# Fitting a minibinder to a surface of charges and rings

A protein surface that mixes charged groups with aromatic rings poses an awkward chemical problem. Burying hydrocarbon is favorable, but covering a charge strips away water that something must replace. The target here, an aminoglycoside phosphotransferase domain-containing protein from *Actinoplanes cyaneus*, offers such a mixture to an 83-residue helical minibinder.

Target sequence: MGEIRSRLDEPDGVDIRDLAYMQAECDRLEEALANLTYELPPGPIHGDAFMGNLISGIDGPAICDFDSSCDGPREWDLVPVAVGKLRFDYAGDDYGALVGHYGFDVIAWPGFPVLRRLRELKLVTSIVPVLASRPVLQPQWRRRLETYRSRDETARWSTYVRAS

Starting binder: SEVFISEEELKDKIQTLNLLIAALFETPEKFTEKFTRNIAKLAILIMKLKGKEPNVKKFDKFVKEFLKNPKKFSAKDFKKLMN

Backbone model:
């Protein structure tokens, strides 16, 4: 949550009403997160460290190759995959297979709406500090904010910039 | 033609790829050819988003050989395609 608030403390050309909304959403989500009950056991695997090792090209093995146990993902490690299915195109058909493999459907978990809202808010706020200085990002940002605020759970999002 | 992606959004794609790779190489018999090709597509996309030049033919060749004999390959072998 602190990372989102830091972005909102240094906005770049964001309407004051939109900024107030995103700040209030942070407050609401912090309360909701405090009340979550997790079903998967705590594990040594954290999504960001796990992902950085693979992509850095450093001697990062496959996920199960480092000395930490291969206990599998926690709920918050599965949320980016679920958001990839629900908002973007890159995980759609594969999500069901992952559910079968890991034995847990994070989308069906009662805490998922809270973690989804948090993850999506991160994706809405990620460019707030550079929004006016990069006008090409504004149409997608506006779509993300509007569909987030209206709770339009079926609207699709795209990357902020398309390769041409 | 510059591609911009937020650090957060790139991390989400990378997290997705890592979970797919782990699942595929742990129990390859449980996954389809489509699943395997989707992993390759996502890896290619991530490389492009990082400004790298993916070798699409190497990915295709890897997938074809993997599907013939999955036990011959590891997740490390797949990772080398992304170097």
């Amino acid at each position: 949550m602190g990372e989102i608030r830091s972005r909102l403390d240094e906005p770049d050309g964001v309407d004051i009403r939109d900024l107030a909304y995103m700040q209030a959403e942070c407050d609401r989500l912090e309360e909701a997160l405090a009340n979550l009950t997790y079903e998967l056991p705590p594990g040594p695997i954290h999504g960001d460290a796990f992902m950085g090792n693979l992509i850095s090209g450093i001697d990062g093995p496959a996920i199960c190759d480092f000395d930490s146990s291969c206990d599998g993902p926690r709920e918050w490690d599965l949320v980016p995959v679920a958001v990839g299915k629900l908002r973007f195109d890159y995980a759609g058909d594969d999500y069901g297979a992952l559910v079968g493999h890991y034995g847990f459907d994070v989308i069906a978990w009662p805490g998922f709406p809270v973690l989804r809202r948090l993850r999506e808010l991160k994706l809405v706020t990620s460019i707030v500090p550079v929004l006016a200085s990069r006008p090409v990002l504004q149409p997608q940002w506006r779509r993300r904010l509007e569909t987030y605020r209206s709770r339009d759970e079926t609207a699709r999002w795209s990357t902020y910039v398309r390769a041409s | 033609s510059e591609v911009f992606i937020s650090e957060e959004e790139l991390k989400d794609k990378i997290q997705t790829l890592n979970l797919l790779i782990a699942a595929l190489f742990e129990t390859p018999e449980k996954f389809t050819e489509k699943f395997t090709r989707n992993i390759a597509k996502l890896a290619i996309l991530i490389m492009k988003l990082k400004g790298k030049e993916p070798n699409v033919k190497k990915f295709d060749k890897f997938v074809k050989e993997f599907l013939k004999n999955p036990k011959k390959f590891s997740a490390k072998d797949f990772k080398k395609l992304m170097n």

Nothing here was measured: the structures are predictions, and every binding outcome is inferred from them. Each candidate makes replacements in the best design so far and is compared with it.

## The two main helices

Q: What does p.Glu9Met do in the binder's first helix?

A: It scores far below the starting design and is dropped. Glu9 forms a salt bridge with target Arg144, which neutral methionine cannot do. The candidate has no reliably modelled placement, so its new contacts are unknown.

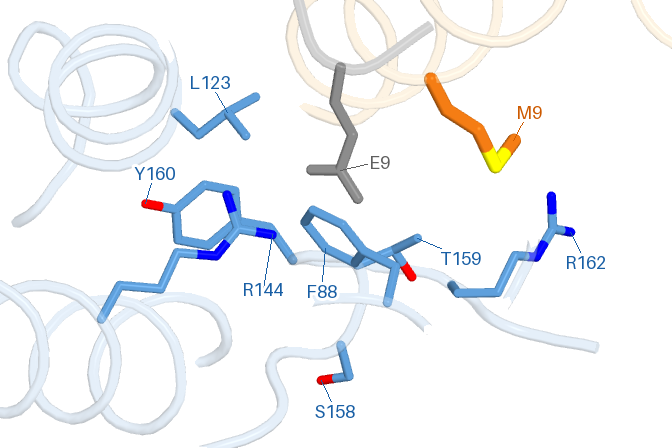
p.Glu9Met near target Leu123, Arg144 and Tyr160, with the old side chain gray, the new one orange and target residues blue. Only one of the repeated predictions is pictured each time, with dashes for its possible hydrogen bonds; the discussion ignores those that don't recur across predictions.

Q: How does p.Phe35Thr fare in the second helix?

A: It is far superior by the score and becomes the best design so far. Phe35 lies against target Asp94 and Ala97, whereas threonine meets Asp93 and Asp94. A small polar side chain plausibly suits these carboxylates better than a large ring. The binder also repositions, bringing its Leu19 to target Asp77 and loosening its contact with His101, so the benefit may not be purely local.

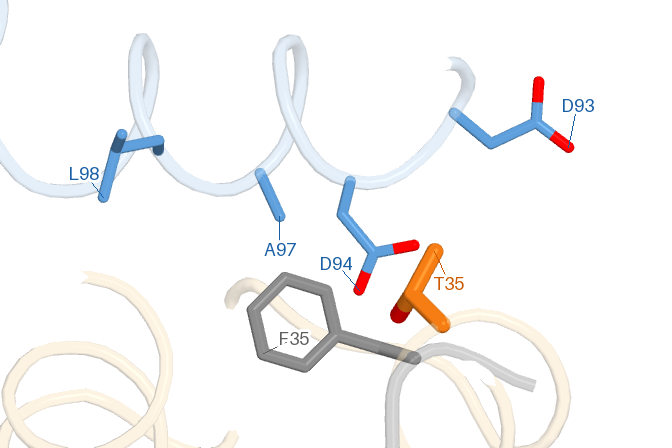
p.Phe35Thr beside target Asp93, Asp94 and Ala97.

Q: What about p.Gln15His, midway along the first helix?

A: This is predicted to be advantageous, and it is carried forward. Glutamine hydrogen-bonds to target Asp77. Histidine bonds to that residue's backbone and also rests against His46 and Pro80, suggesting that the ring adds snug packing while meeting the same polar need.

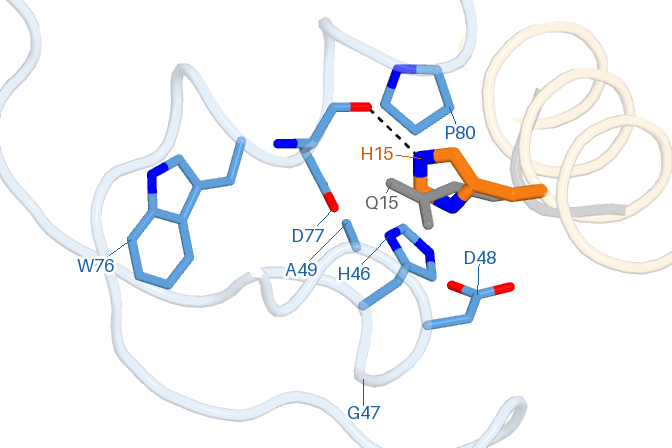
p.Gln15His among target His46, Asp77 and Pro80.

Q: How does p.Glu9Met do with Thr35 and His15 in place?

A: It scores below the best design so far and is left out. Here Glu9 touches target Leu123 and Tyr160 besides pairing with Arg144. Methionine trades these for Thr159, apparently a poor exchange in this setting, and the binder's Phe4 loses touch with target Arg134 and Leu137.

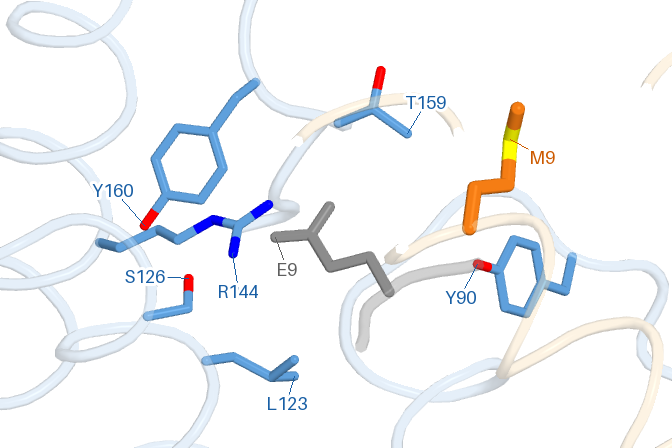
p.Glu9Met near target Leu123, Arg144, Thr159 and Tyr160.

Q: And p.Lys13Leu, one helical turn along?

A: The score is essentially unchanged, so lysine stays. Both side chains lie against target Tyr90, but leucine gives up a hydrogen bond to Thr159. Small gains and losses elsewhere may balance out.

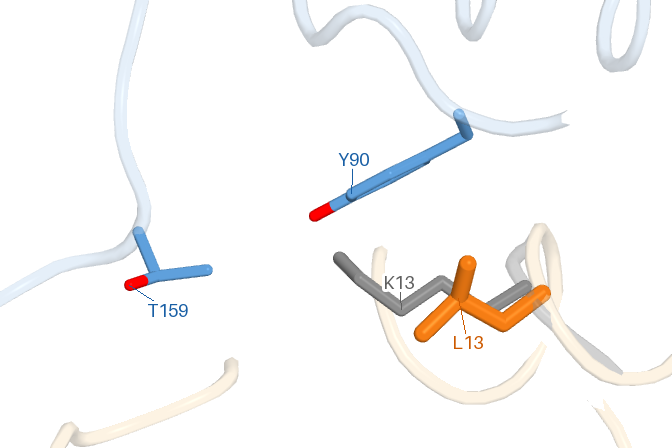
p.Lys13Leu next to target Tyr90 and Thr159.

Q: Does p.Lys50Gln matter in the second helix?

A: It is predicted to be tolerated, without benefit, and is not adopted. Neither side chain keeps in contact with the target, which probably explains why removing the charge matters so little.

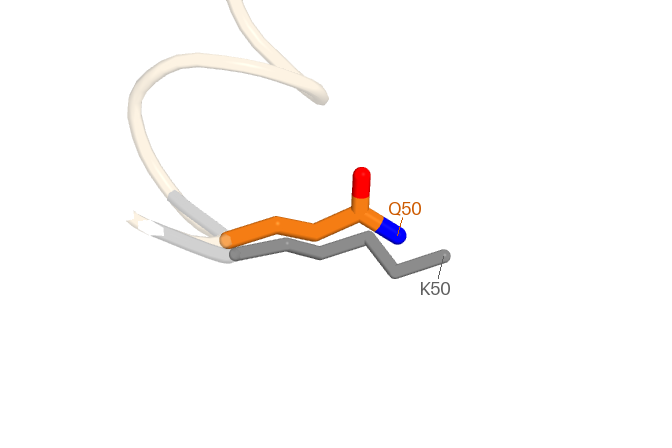
p.Lys50Gln, with no target residue close enough to show.

Q: What happens when p.Glu9Met and p.Lys13Leu come together?

A: The pair scores above the best design so far, and both are kept. The Arg144 salt bridge and Thr159 hydrogen bond disappear. Instead, Met9 nestles among target Phe88, Tyr90, Leu123 and Thr159, while Leu13 covers Tyr90 and Thr159.

On this same background, methionine alone is damaging and leucine alone neutral, so the predicted gain needs both. Perhaps together they form a continuous nonpolar patch, whereas either alone leaves a charged neighbor in the way.

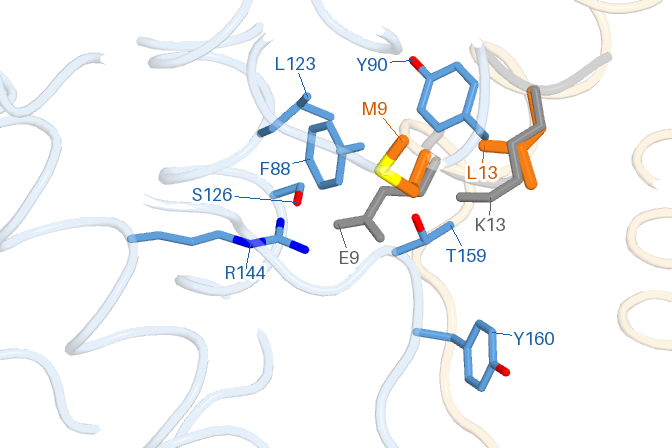
p.Glu9Met and p.Lys13Leu by target Phe88, Tyr90, Leu123 and Thr159.

## The second helix near target Asp94

Q: What is the effect of p.Ile39Lys?

A: It is far inferior by the score, and isoleucine remains. Ile39 only grazes target Asp94. Lysine forms a salt bridge with it, but the binder's Asn38 loses its hydrogen bond to the same aspartate. The new charge pair may not repay that loss and the removal of a compact hydrophobic side chain.

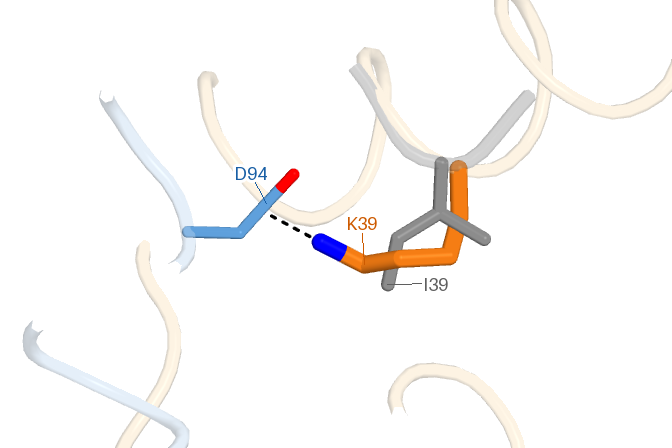
p.Ile39Lys beside target Asp94.

## The N-terminal loop and Met9

Q: How do p.Ile5Val and p.Met9Phe fare together?

A: They score below the best design so far, and neither is retained. In the loop, Ile5 brushes target Thr159 and Tyr160, while valine contacts Val161. Phe9 keeps methionine's partners except Leu123. A rigid ring may fit less well than a flexible chain, but the two replacements cannot be judged separately.

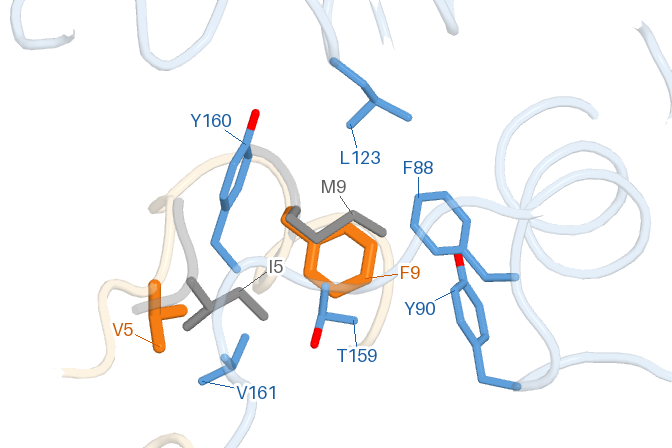
p.Ile5Val and p.Met9Phe near target Phe88, Tyr90, Leu123 and Val161.

## Around the rim

Q: What does p.Phe31Leu do in the loop between the main helices?

A: It is predicted to be severely damaging, so phenylalanine stays. Either residue touches target Ala97, yet with leucine the binder sits differently. His15 parts from target His46, Asn18 from Phe66, and Thr35 from Asp93. The ring may brace the loop and so help position both helices.

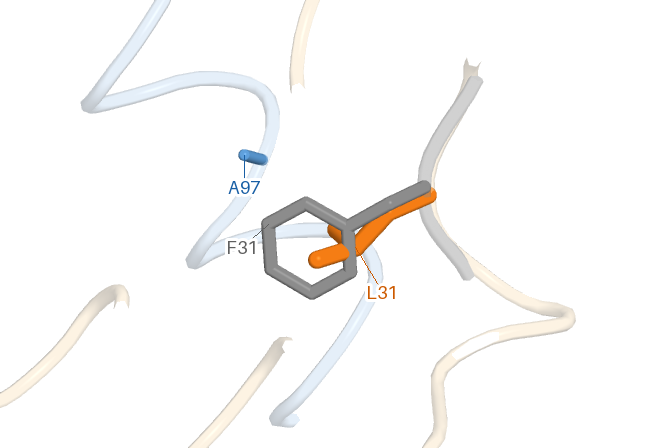
p.Phe31Leu near target Ala97, with the old binder overlaid on the new pose.

Q: How about p.Lys79Tyr, in the fourth helix?

A: It scores level with the best design so far and is not taken up. Lysine touches target Phe66, while tyrosine finds no lasting partner. That peripheral contact seems to contribute little.

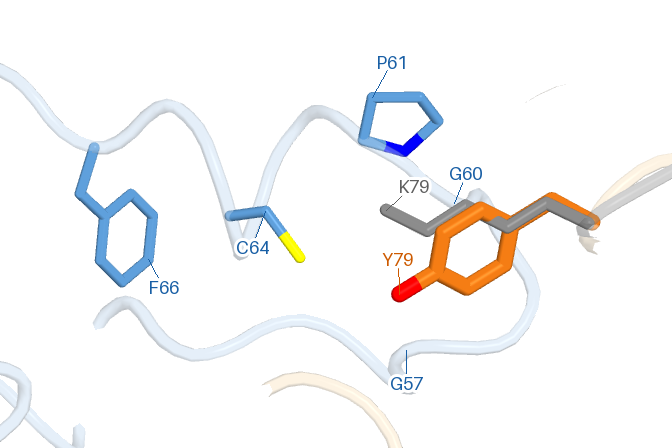
p.Lys79Tyr near target Gly57, Pro61 and Phe66.

## Along the helical faces

Q: What does p.Ile39Tyr bring to the second helix?

A: This candidate scores far below the best design so far and is discarded. Where isoleucine skims target Asp94, tyrosine reaches Ala91. The binder moves, and its Met9 loses target Tyr90 and Thr159. Since lysine also fares badly, this position may need a compact nonpolar residue, possibly to support the binder's own fold.

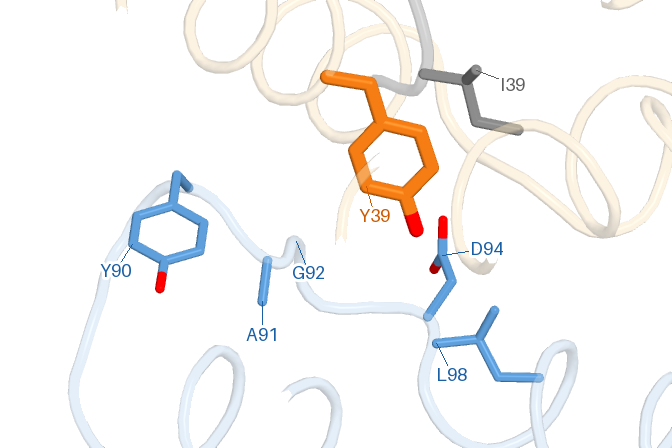
p.Ile39Tyr near target Tyr90, Ala91 and Asp94.

Q: What follows from p.Asn18Tyr with p.Leu19Phe in the first helix?

A: Together they are much inferior by the score, and both are rejected. Position 18 still touches target Phe66. Leu19 contacts His46, Asp77 and Leu98, whereas phenylalanine meets Asp77, Leu78 and Tyr102. The binder's His15 also loses target His46. Added bulk may disturb the fit, though neither ring can be singled out.

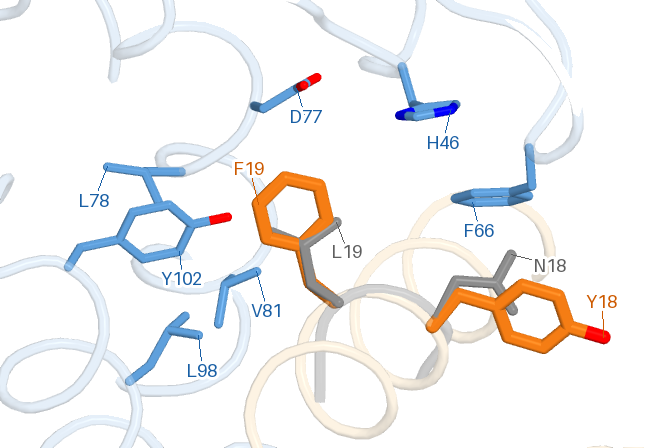
p.Asn18Tyr and p.Leu19Phe among target His46, Phe66, Asp77 and Tyr102.

## The ends of the contact surface

Q: What does p.Val3Glu do in the N-terminal loop?

A: The prediction is that it is damaging, and valine is retained. Val3 rests against target Tyr160 and Arg162. Glutamate could in principle pair with that arginine, but it makes no persistent contact, perhaps preferring water. The binder also resettles, separating its Met9 from target Phe88.

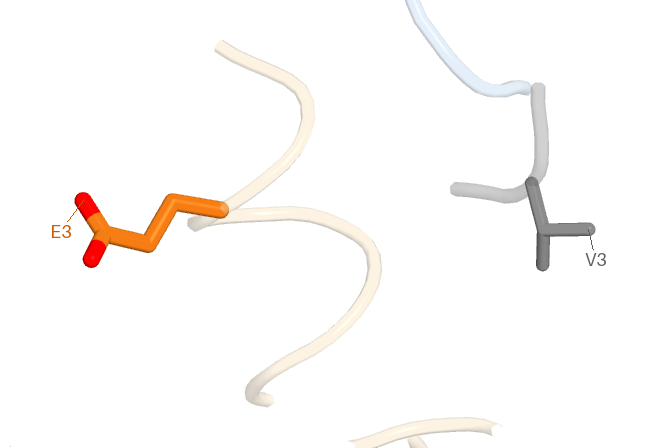
p.Val3Glu, with the old binder overlaid on the new pose and no target residue close enough to show.

Q: And p.Ala23Leu, toward the far end of the first helix?

A: It scores far below the best design so far, leaving alanine in place. Ala23 touches target His101, and leucine reaches Leu98 as well. However, the binder's Leu20 loses target Leu98, and its Leu19 loses His46. The larger side chain seems to crowd out its neighbors.

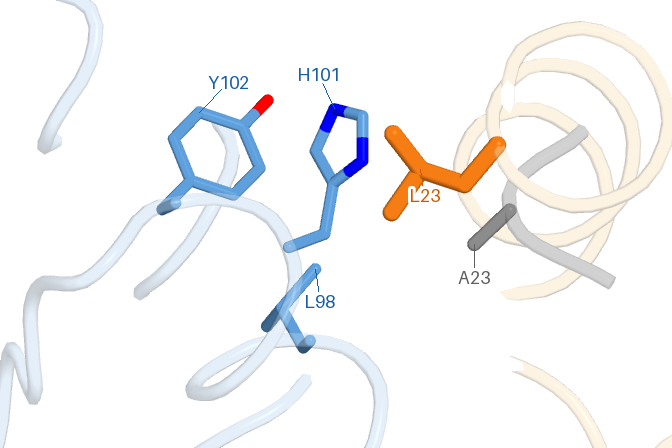
p.Ala23Leu beside target Leu98, His101 and Tyr102.

## The whole interface

The best design overall carries p.Glu9Met, p.Lys13Leu, p.Gln15His and p.Phe35Thr. It scores far above the start, and its interface is predicted with confidence.

Final binder: SEVFISEEMLKDLIHTLNLLIAALFETPEKFTEKTTRNIAKLAILIMKLKGKEPNVKKFDKFVKEFLKNPKKFSAKDFKKLMN

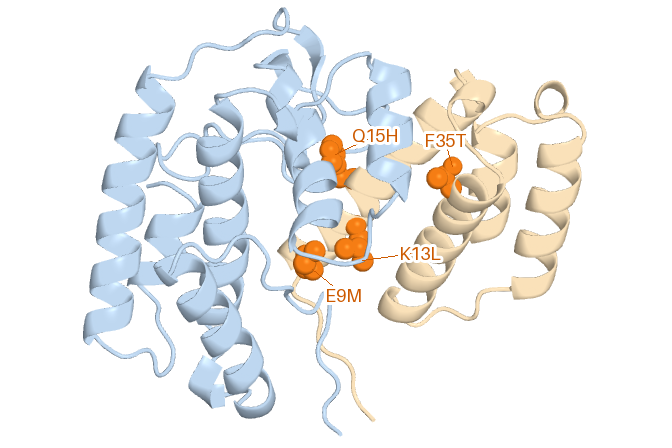
The final complex, with the target pale blue, the binder pale orange and the side chains that differ from the start as orange spheres.

The predictions favor a binder whose first helix presents Met9 and Leu13 together to the target patch around Phe88, Tyr90 and Leu123. Further along, they favor His15 for packing and hydrogen bonding at target Asp77, and a small Ala23 that leaves Leu19 and Leu20 room against target Leu98.

At target Asp93 and Asp94, the modelled preference is for a small polar Thr35, flanked by the binder's Lys34 salt bridge and Asn38 hydrogen bond. Nonpolar Val3, aromatic Phe31 and compact Ile39 appear worth preserving, while positions 50 and 79 tolerate the replacements tried.

The predictions discourage introducing Met9 while Lys13 remains, adding bulk at position 23 or at 18 and 19 together, and placing a charge at 3 or 39 merely because the target has an opposite one nearby.